User: The target is an archaeal CoA transferase.

Target sequence: MPYRAFQAADGEVAIAVGSDAQWAKLVAALELTLPEDAEWSTNPSRVTDRVRVETCVAKAVAPLTRAEVEARLVGVPCAPVNRILEALDDAQAKATGARIETDGVPHVASPHRFHT

Starting minibinder: SMSFEDAEFLLMIIILAIRAIDNDEKADDEIEAIVGIAKDIKDMYEKVKDLMIKVHSILIEAKDELQDPNKDYKKIRKKLVEAAKLIQDYLNNN

Predicted complex (target, then binder):
Amino acid sequence: MPYRAFQAADGEVAIAVGSDAQWAKLVAALELTLPEDAEWSTNPSRVTDRVRVETCVAKAVAPLTRAEVEARLVGVPCAPVNRILEALDDAQAKATGARIETDGVPHVASPHRFHT
Amino acid sequence: SMSFEDAEFLLMIIILAIRAIDNDEKADDEIEAIVGIAKDIKDMYEKVKDLMIKVHSILIEAKDELQDPNKDYKKIRKKLVEAAKLIQDYLNNN
């Protein structure tokens, strides 16, 4: 934690922190100003204080473009949400054998809206 | 629902990892994030499961009282308040 879409100046950017090491990289890269009482060094502590953690990151992301956020977050998964959604649609449309190999027809039920 | 949105987000990061591998790039950071996210989602569902077992048991007791020929709505109300407090405590702490 955090792992969600954040609103940047020019659209949504996905940021995924799954470890304490990735949190430390995010803090440094975004130059976060942490509350004086923030004890966020561990993932359970960040999950417990989720609202404040997400607010802190959202504030730092808001004035940046998605490209600027992506360029800063080396070592932390980060990409524009629209680019990820396009990649998901392409992967499903070009169809792996994994979900459609049952009859060779590329008609696989998908839990997403990208088949419009 | 939080569970559905978390699953969609996990899928998005998995797709990033697959694309990195397909482009002969490292996916170490994506894999590290995916494992951590998946663990948090699993832990949350285990907590919700434990909560709902308790809530369901209390609500069954309320239903049993409703089926009593001499049903007492004060006892039913007490059971409903107990269930509501458990849910509220979970929401306040998570």

Expert: All structures and outcomes here are computed predictions, with no experiment to confirm them.

User: The first round is M12L/I15V/M52A. The binder's Met12 rests on the target's Ile84, Ile15 meets its Ala87 and Leu88, and Met52 has no steady partner. What happens?

Expert: This is predicted to strengthen binding and becomes the current lead. Leu12 keeps the target's Ile84 and adds Phe114, while Val15 touches Ile84, Ala87 and Leu88. Ala52 makes no lasting contact. The branched side chains may fit this hydrophobic patch better, though no mutation is isolated.

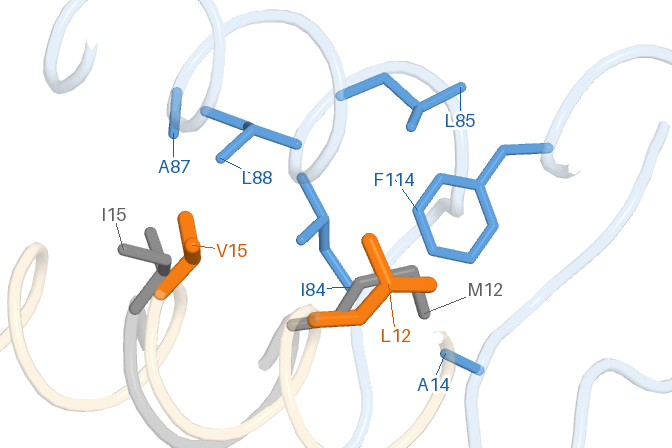
M12L/I15V by the target's Ile84, Leu88 and Phe114, with old side chains gray, new ones orange and target residues blue. Each close-up shows one of several predicted models, with close polar atoms joined by dashes; only those that persist from model to model count as bonds in the text.

User: What about D6Y/A33L/D40Y? Asp6 forms a salt bridge with the target's Arg50, Ala33 sits against its Ala16 and Pro77, and Asp40 hydrogen-bonds to its Tyr3 and Asn43.

Expert: Binding is predicted to weaken greatly, so the current lead stays. The variant has no reliable placement, leaving its contacts unknown. Losing the charge pair or crowding Ala33's site could be responsible.

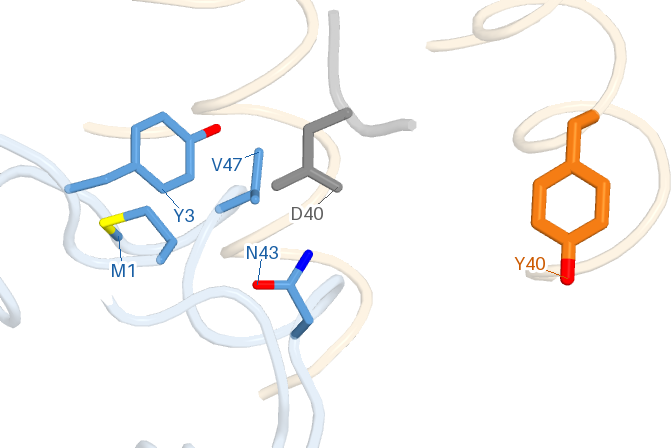
D40Y, overlaid on the earlier pose, near the target's Tyr3 and Asn43.

User: Next is L12I/D29L/G36K. Leu12 touches the target's Ile84 and Phe114. Asp29 lies on its Gly75 and Pro77, with a backbone hydrogen bond to Gln22, and Gly36 grazes its Gly18.

Expert: These are predicted to weaken binding sharply, and the docking is uncertain. Lysine may not fit where two glycines meet, though the other mutations could contribute.

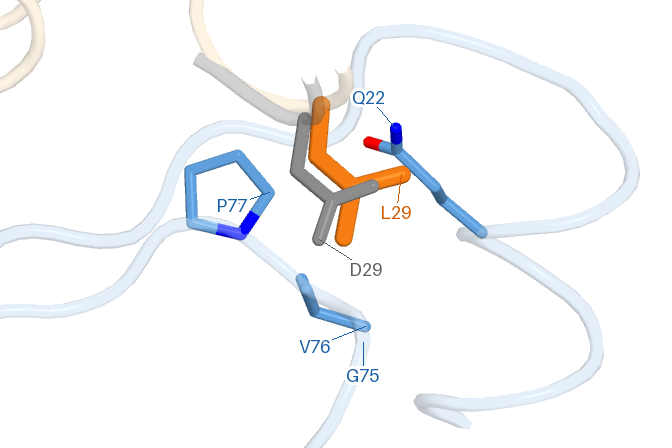
D29L beside the target's Gln22, Gly75 and Pro77.

User: And R19V/E30S/D40M? Arg19 is near the target's like-charged Arg83, Glu30 leans on its Pro77, and Asp40 bonds to its Tyr3 and Asn43.

Expert: Predicted binding weakens, with no dependable arrangement to inspect. Any relief from charge repulsion may be outweighed by shortening Glu30 or by methionine's inability to replace Asp40's hydrogen bonds.

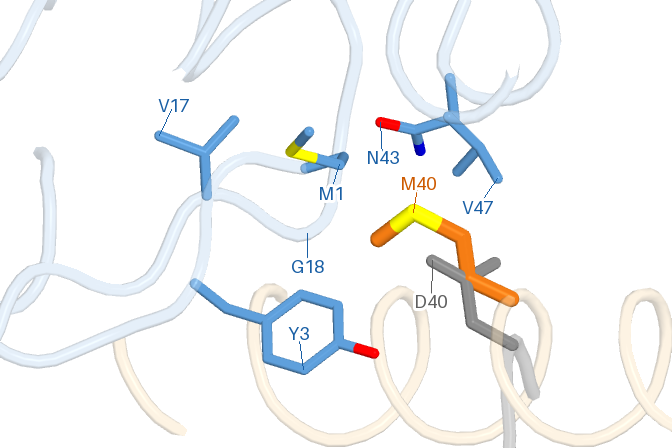
D40M near the target's Tyr3, Asn43 and Val47.

User: How does E32T/A33L/D40S fare? Glu32 hydrogen-bonds to the target's Ser19 and touches its Gln22. Ala33 faces the target's Ala16 and Pro77, and Asp40 its Tyr3 and Asn43.

Expert: It is predicted to weaken binding substantially, and the complex is poorly defined. Leucine at 33 recurs, suggesting that space is tight, but the shorter polar side chains might also miss their partners.

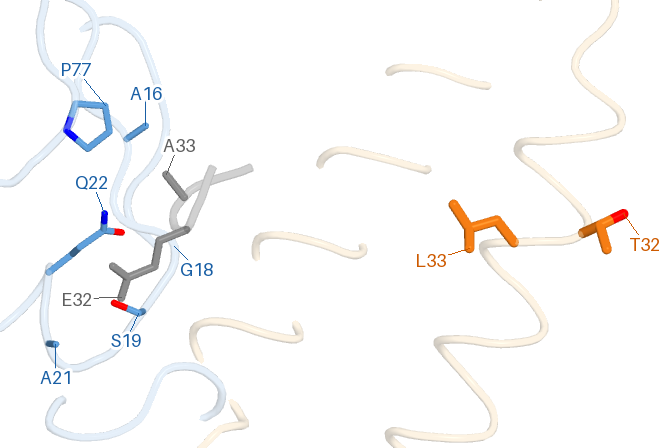
E32T/A33L, overlaid on the earlier pose, by the target's Ala16, Ser19 and Pro77.

User: What of E8K/D29S/G36N? Glu8 touches the target's Phe114, Asp29 its Gln22, Gly75 and Pro77, and Gly36 just reaches its Gly18.

Expert: The prediction is much weaker binding, without a trustworthy pose. Positions 29 and 36 again change together, so lost packing at one and added bulk at the other can't be separated, nor can the charge reversal at 8.

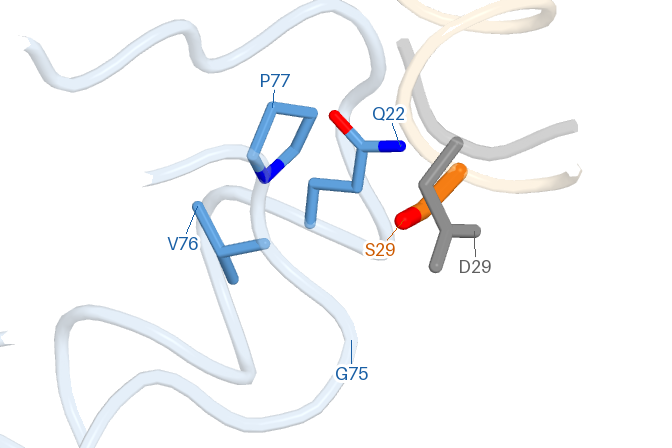
D29S beside the target's Gln22, Gly75 and Pro77.

User: Then comes D6S/E8S/E30D, where Asp6 pairs with the target's Arg50, Glu8 meets its Phe114 and Glu30 its Pro77.

Expert: The set is predicted to weaken binding, and its placement is doubtful. Serine cannot form the salt bridge, and the shorter residues at 8 and 30 may fall short of the target.

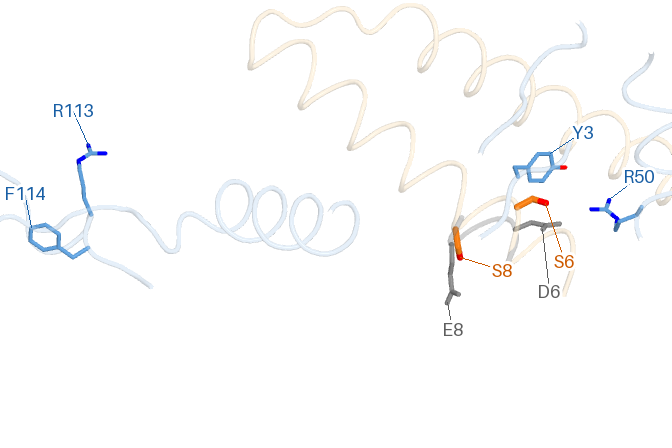
D6S/E8S near the target's Arg50 and Phe114.

User: In A20Y/K47E/I87V, none of the original binder residues has a steady target contact. What is the result?

Expert: It is predicted to strengthen binding greatly and becomes the current lead. Tyr20 only brushes the target's Cys78 and Ala79, while Glu47 and Val87 have no steady partners. However, the binder shifts: Leu16 gains contact with the target's Ile84, Met44 meets its Val47, and Tyr45 hydrogen-bonds to its Arg50. The benefit may come from this reseating, with no single mutation identifiable as the cause.

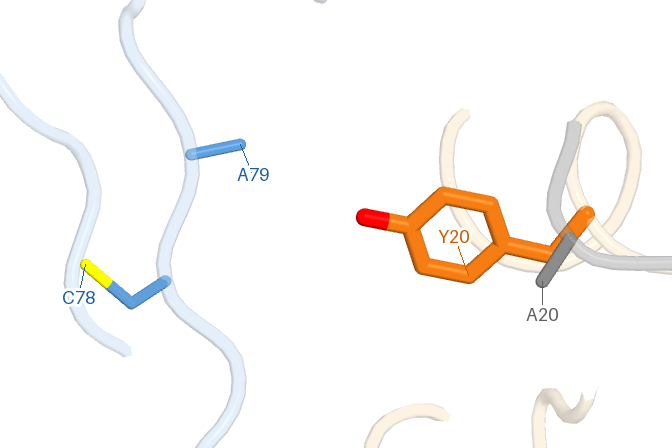
A20Y beside the target's Cys78 and Ala79.

User: What about L11A/A84K/Q88A? These binder residues also lack steady target contacts.

Expert: Predicted binding is about the same, so the mutations aren't kept. The pose moves, but none of the three gains a partner, which may explain the tolerance.

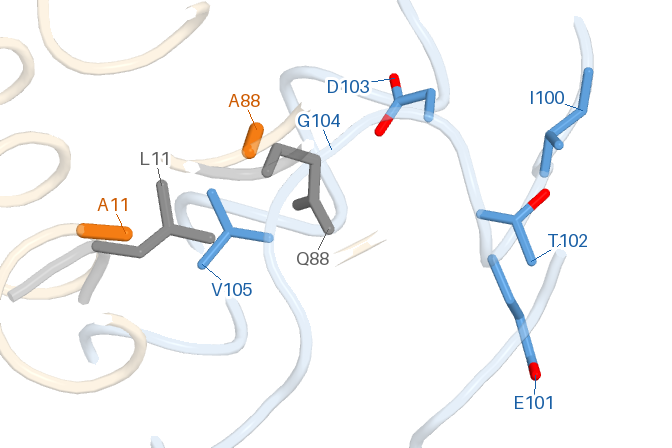
L11A/Q88A with the target's stretch from Ile100 to Val105.

User: And F4L/D29N/I37M? Phe4 has no regular partner, Asp29 meets the target's Gln22, Gly75 and Pro77, and Ile37 rests on its Tyr3.

Expert: Little change in binding is predicted, and the current lead stays. Asn29 and Met37 preserve those contacts and Leu4 adds none, although Leu12 loses the target's Phe114. Asparagine resembles aspartate in shape, so the charge at 29 seems dispensable.

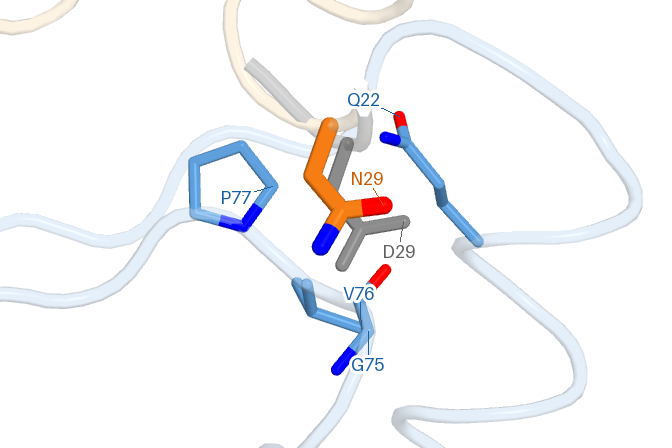
D29N beside the target's Gln22, Gly75 and Pro77.

User: Next, F4M/I13K/A33I. Phe4 has no steady contact, Ile13 and Ala33 both touch the target's Ala16, and Ala33 also meets its Pro77.

Expert: This is predicted to weaken binding severely, leaving no credible pose. Burying lysine's charge against a nonpolar surface would be costly, and isoleucine may crowd position 33.

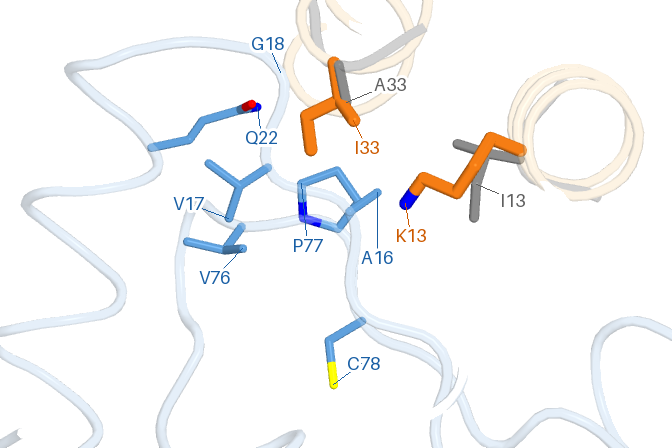
I13K/A33I, overlaid on the earlier pose, around the target's Ala16 and Pro77.

User: What does L11Q/V15L/Q88S do? Of the three, only Val15 has a steady partner, the target's Leu88.

Expert: It leaves predicted binding essentially unchanged and isn't adopted. Leu15 keeps the target's Leu88 and adds Val108, Ser88 meets its Pro106, and Gln11 skims that proline. The binder's Arg77 also forms a salt bridge with the target's Asp103, and Lys85 touches its Gly104. These additions may be too peripheral to matter.

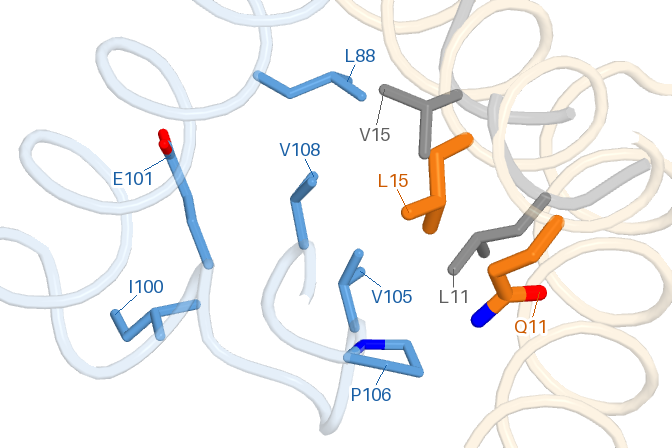
L11Q/V15L near the target's Leu88, Pro106 and Val108.

User: How about E32I/I37A/L91F? Glu32 bonds to the target's Ser19 and touches its Gln22, Ile37 lies on its Tyr3, and Leu91 has no regular partner.

Expert: Weaker binding is predicted, so it is set aside. Ile32 keeps the target's Gln22 but loses Ser19, Ala37 still touches its Tyr3, and Phe91 gains nothing. New contacts from the binder's Asp6, Glu8 and Val15 apparently don't offset the missing hydrogen bond or the smaller surface at 37.

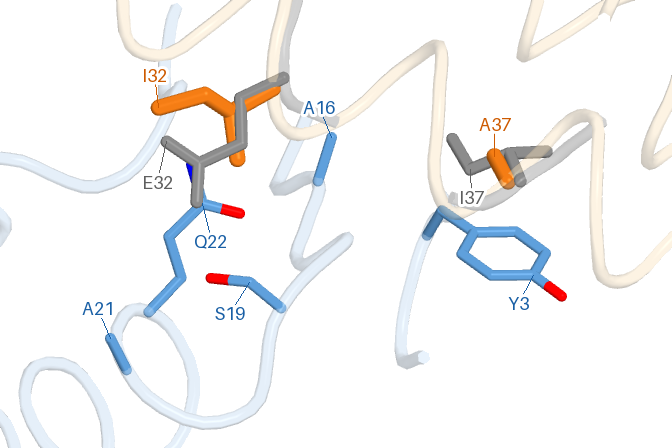
E32I/I37A by the target's Tyr3, Ser19 and Gln22.

User: And L11Q/L12K/D40T? Leu11 lacks a steady contact, Leu12 meets the target's Ile84 and Phe114, and Asp40 bonds to its Tyr3 and Asn43.

Expert: Binding is predicted to hold level, and the current lead remains. Lys12 keeps both partners and adds the target's Leu88, probably using its hydrocarbon stem. Gln11 touches the target's Val108, and Val15 its Ala87. Thr40 retains the bond to the target's Asn43, while Asp6 now bonds to its Tyr3, possibly compensating for the link lost at 40.

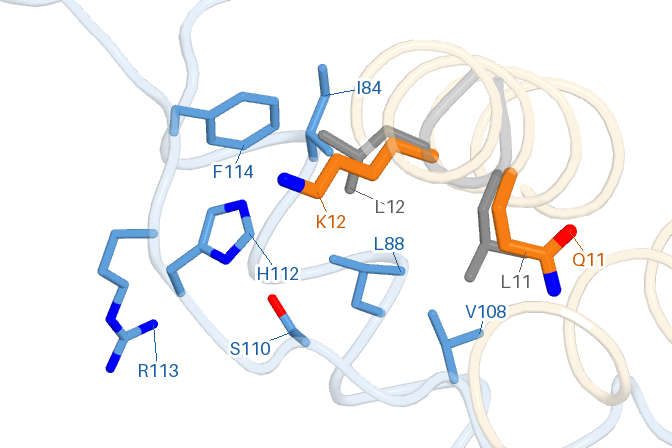
L11Q/L12K near the target's Ile84, Leu88, Val108 and Phe114.

User: What about F9N/L11Q/M44L? Phe9 covers the target's Tyr3, Arg4, Ala14, Ile15 and Ala16, Leu11 has no steady partner, and Met44 touches the target's Val47.

Expert: No real difference in binding is predicted, and these aren't carried forward. Asn9 touches only the target's Tyr3 and Arg4, but hydrogen-bonds to the Tyr3 backbone, which may make up for lost packing. Leu44 keeps the target's Val47, Gln11 grazes its Ile100, and Asp6 settles against its Tyr3.

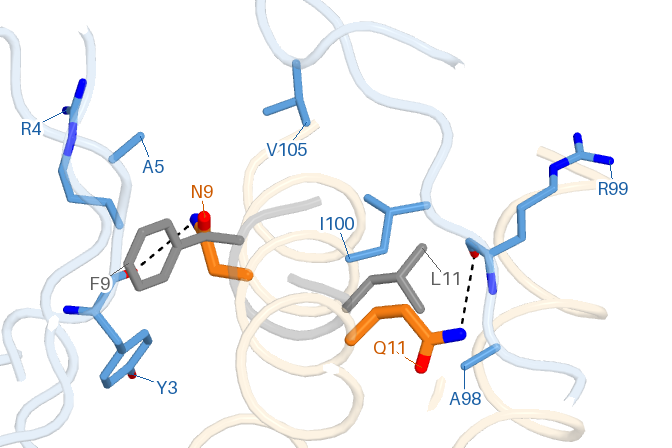
F9N/L11Q near the target's Tyr3, Arg4 and Ile100.

User: Now L16V/A33V/V81A. Leu16 rests on the target's Ala79 and Ile84, Ala33 on its Ala16 and Pro77, and Val81 has no regular contact.

Expert: The combination is predicted to weaken binding greatly and is dropped. Val16 scarcely reaches the target's Ile84, Val33 adds its Val17, and Ala81 has no partner. Phe9 loses the target's Ile15, and Ile13 loses its Ala16. Extra bulk at 33 may wedge the surfaces apart while the shorter residue at 16 leaves a gap.

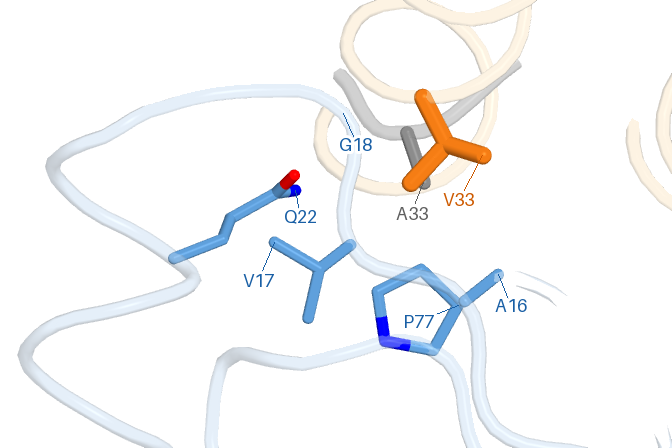
A33V among the target's Ala16, Val17 and Pro77.

User: And I18Y/V81H/K85N, at three binder positions without steady target contacts?

Expert: Predicted binding barely moves, so the current lead stays. The binder shifts, but the new residues also lack lasting contacts, consistent with positions outside the main interface.

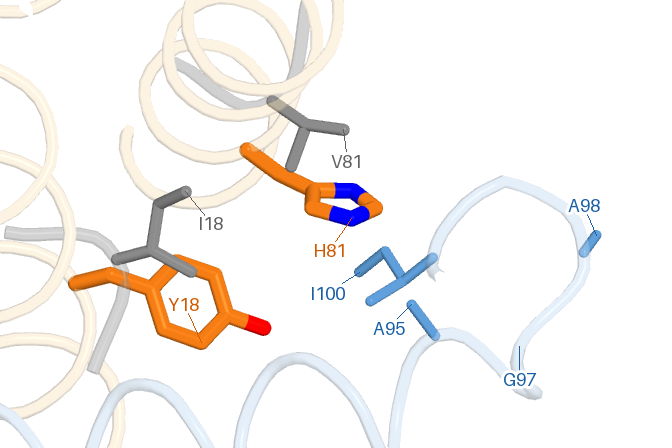
I18Y/V81H with the target's Ala95, Ala98 and Ile100.

User: Which design is best overall?

Expert: The one carrying M12L/I15V/M52A and A20Y/K47E/I87V. It is predicted to bind much more strongly than the start, with a confidently modelled interface.

Final sequence: SMSFEDAEFLLLIIVLAIRYIDNDEKADDEIEAIVGIAKDIKDMYEEVKDLAIKVHSILIEAKDELQDPNKDYKKIRKKLVEAAKLVQDYLNNN

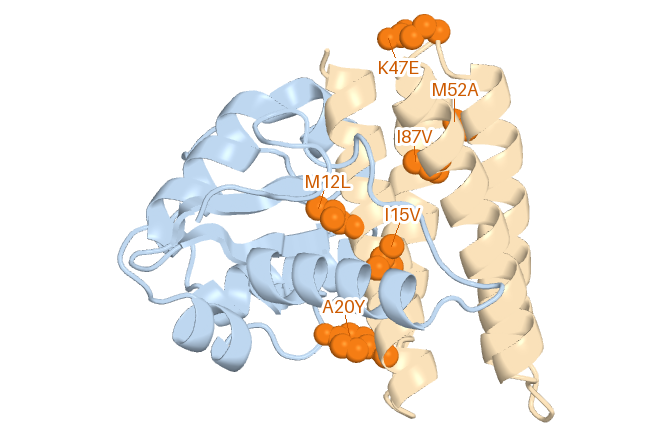
The final complex, with the target pale blue, the binder pale orange and side chains that differ from the start as orange spheres.

User: What does this target want from a binder?

Expert: The predictions favor two helices with nonpolar contacts flanked by polar ones, though mutations always came in groups, so individual preferences are inferred.

On the binder's first helix, they favor Leu12, Val15 and Leu16 over the target's Ala79, Ile84, Leu88 and Phe114, with Ile13 on its Ala16. Position 12 also tolerates lysine, and 15 leucine. Phe9 covers the target's strands, although a hydrogen-bonding asparagine can substitute. Acidic Asp6, helped by Tyr45 beyond the second helix, suits the target's Arg50.

On the second helix, they favor small Ala33 against the target's Ala16 and Pro77, Gly36 by its Gly18, aspartate or asparagine at 29, and Glu30 on its Pro77. Glu32 and Asp40 supply hydrogen bonds to the target's Ser19 and Asn43, with threonine tolerated at 40. Medium-sized hydrophobic residues at 37 and 44 suit the target's Tyr3 and Val47. Tyr20, Glu47 and Val87 are best retained as a set.

Above all, avoid enlarging Ala33, since every variant that does so has much weaker predicted binding. The predictions also caution against bulk at 36, charge at 13, shortening 16 or 30, and losing the polar contacts at 6, 32 or 40.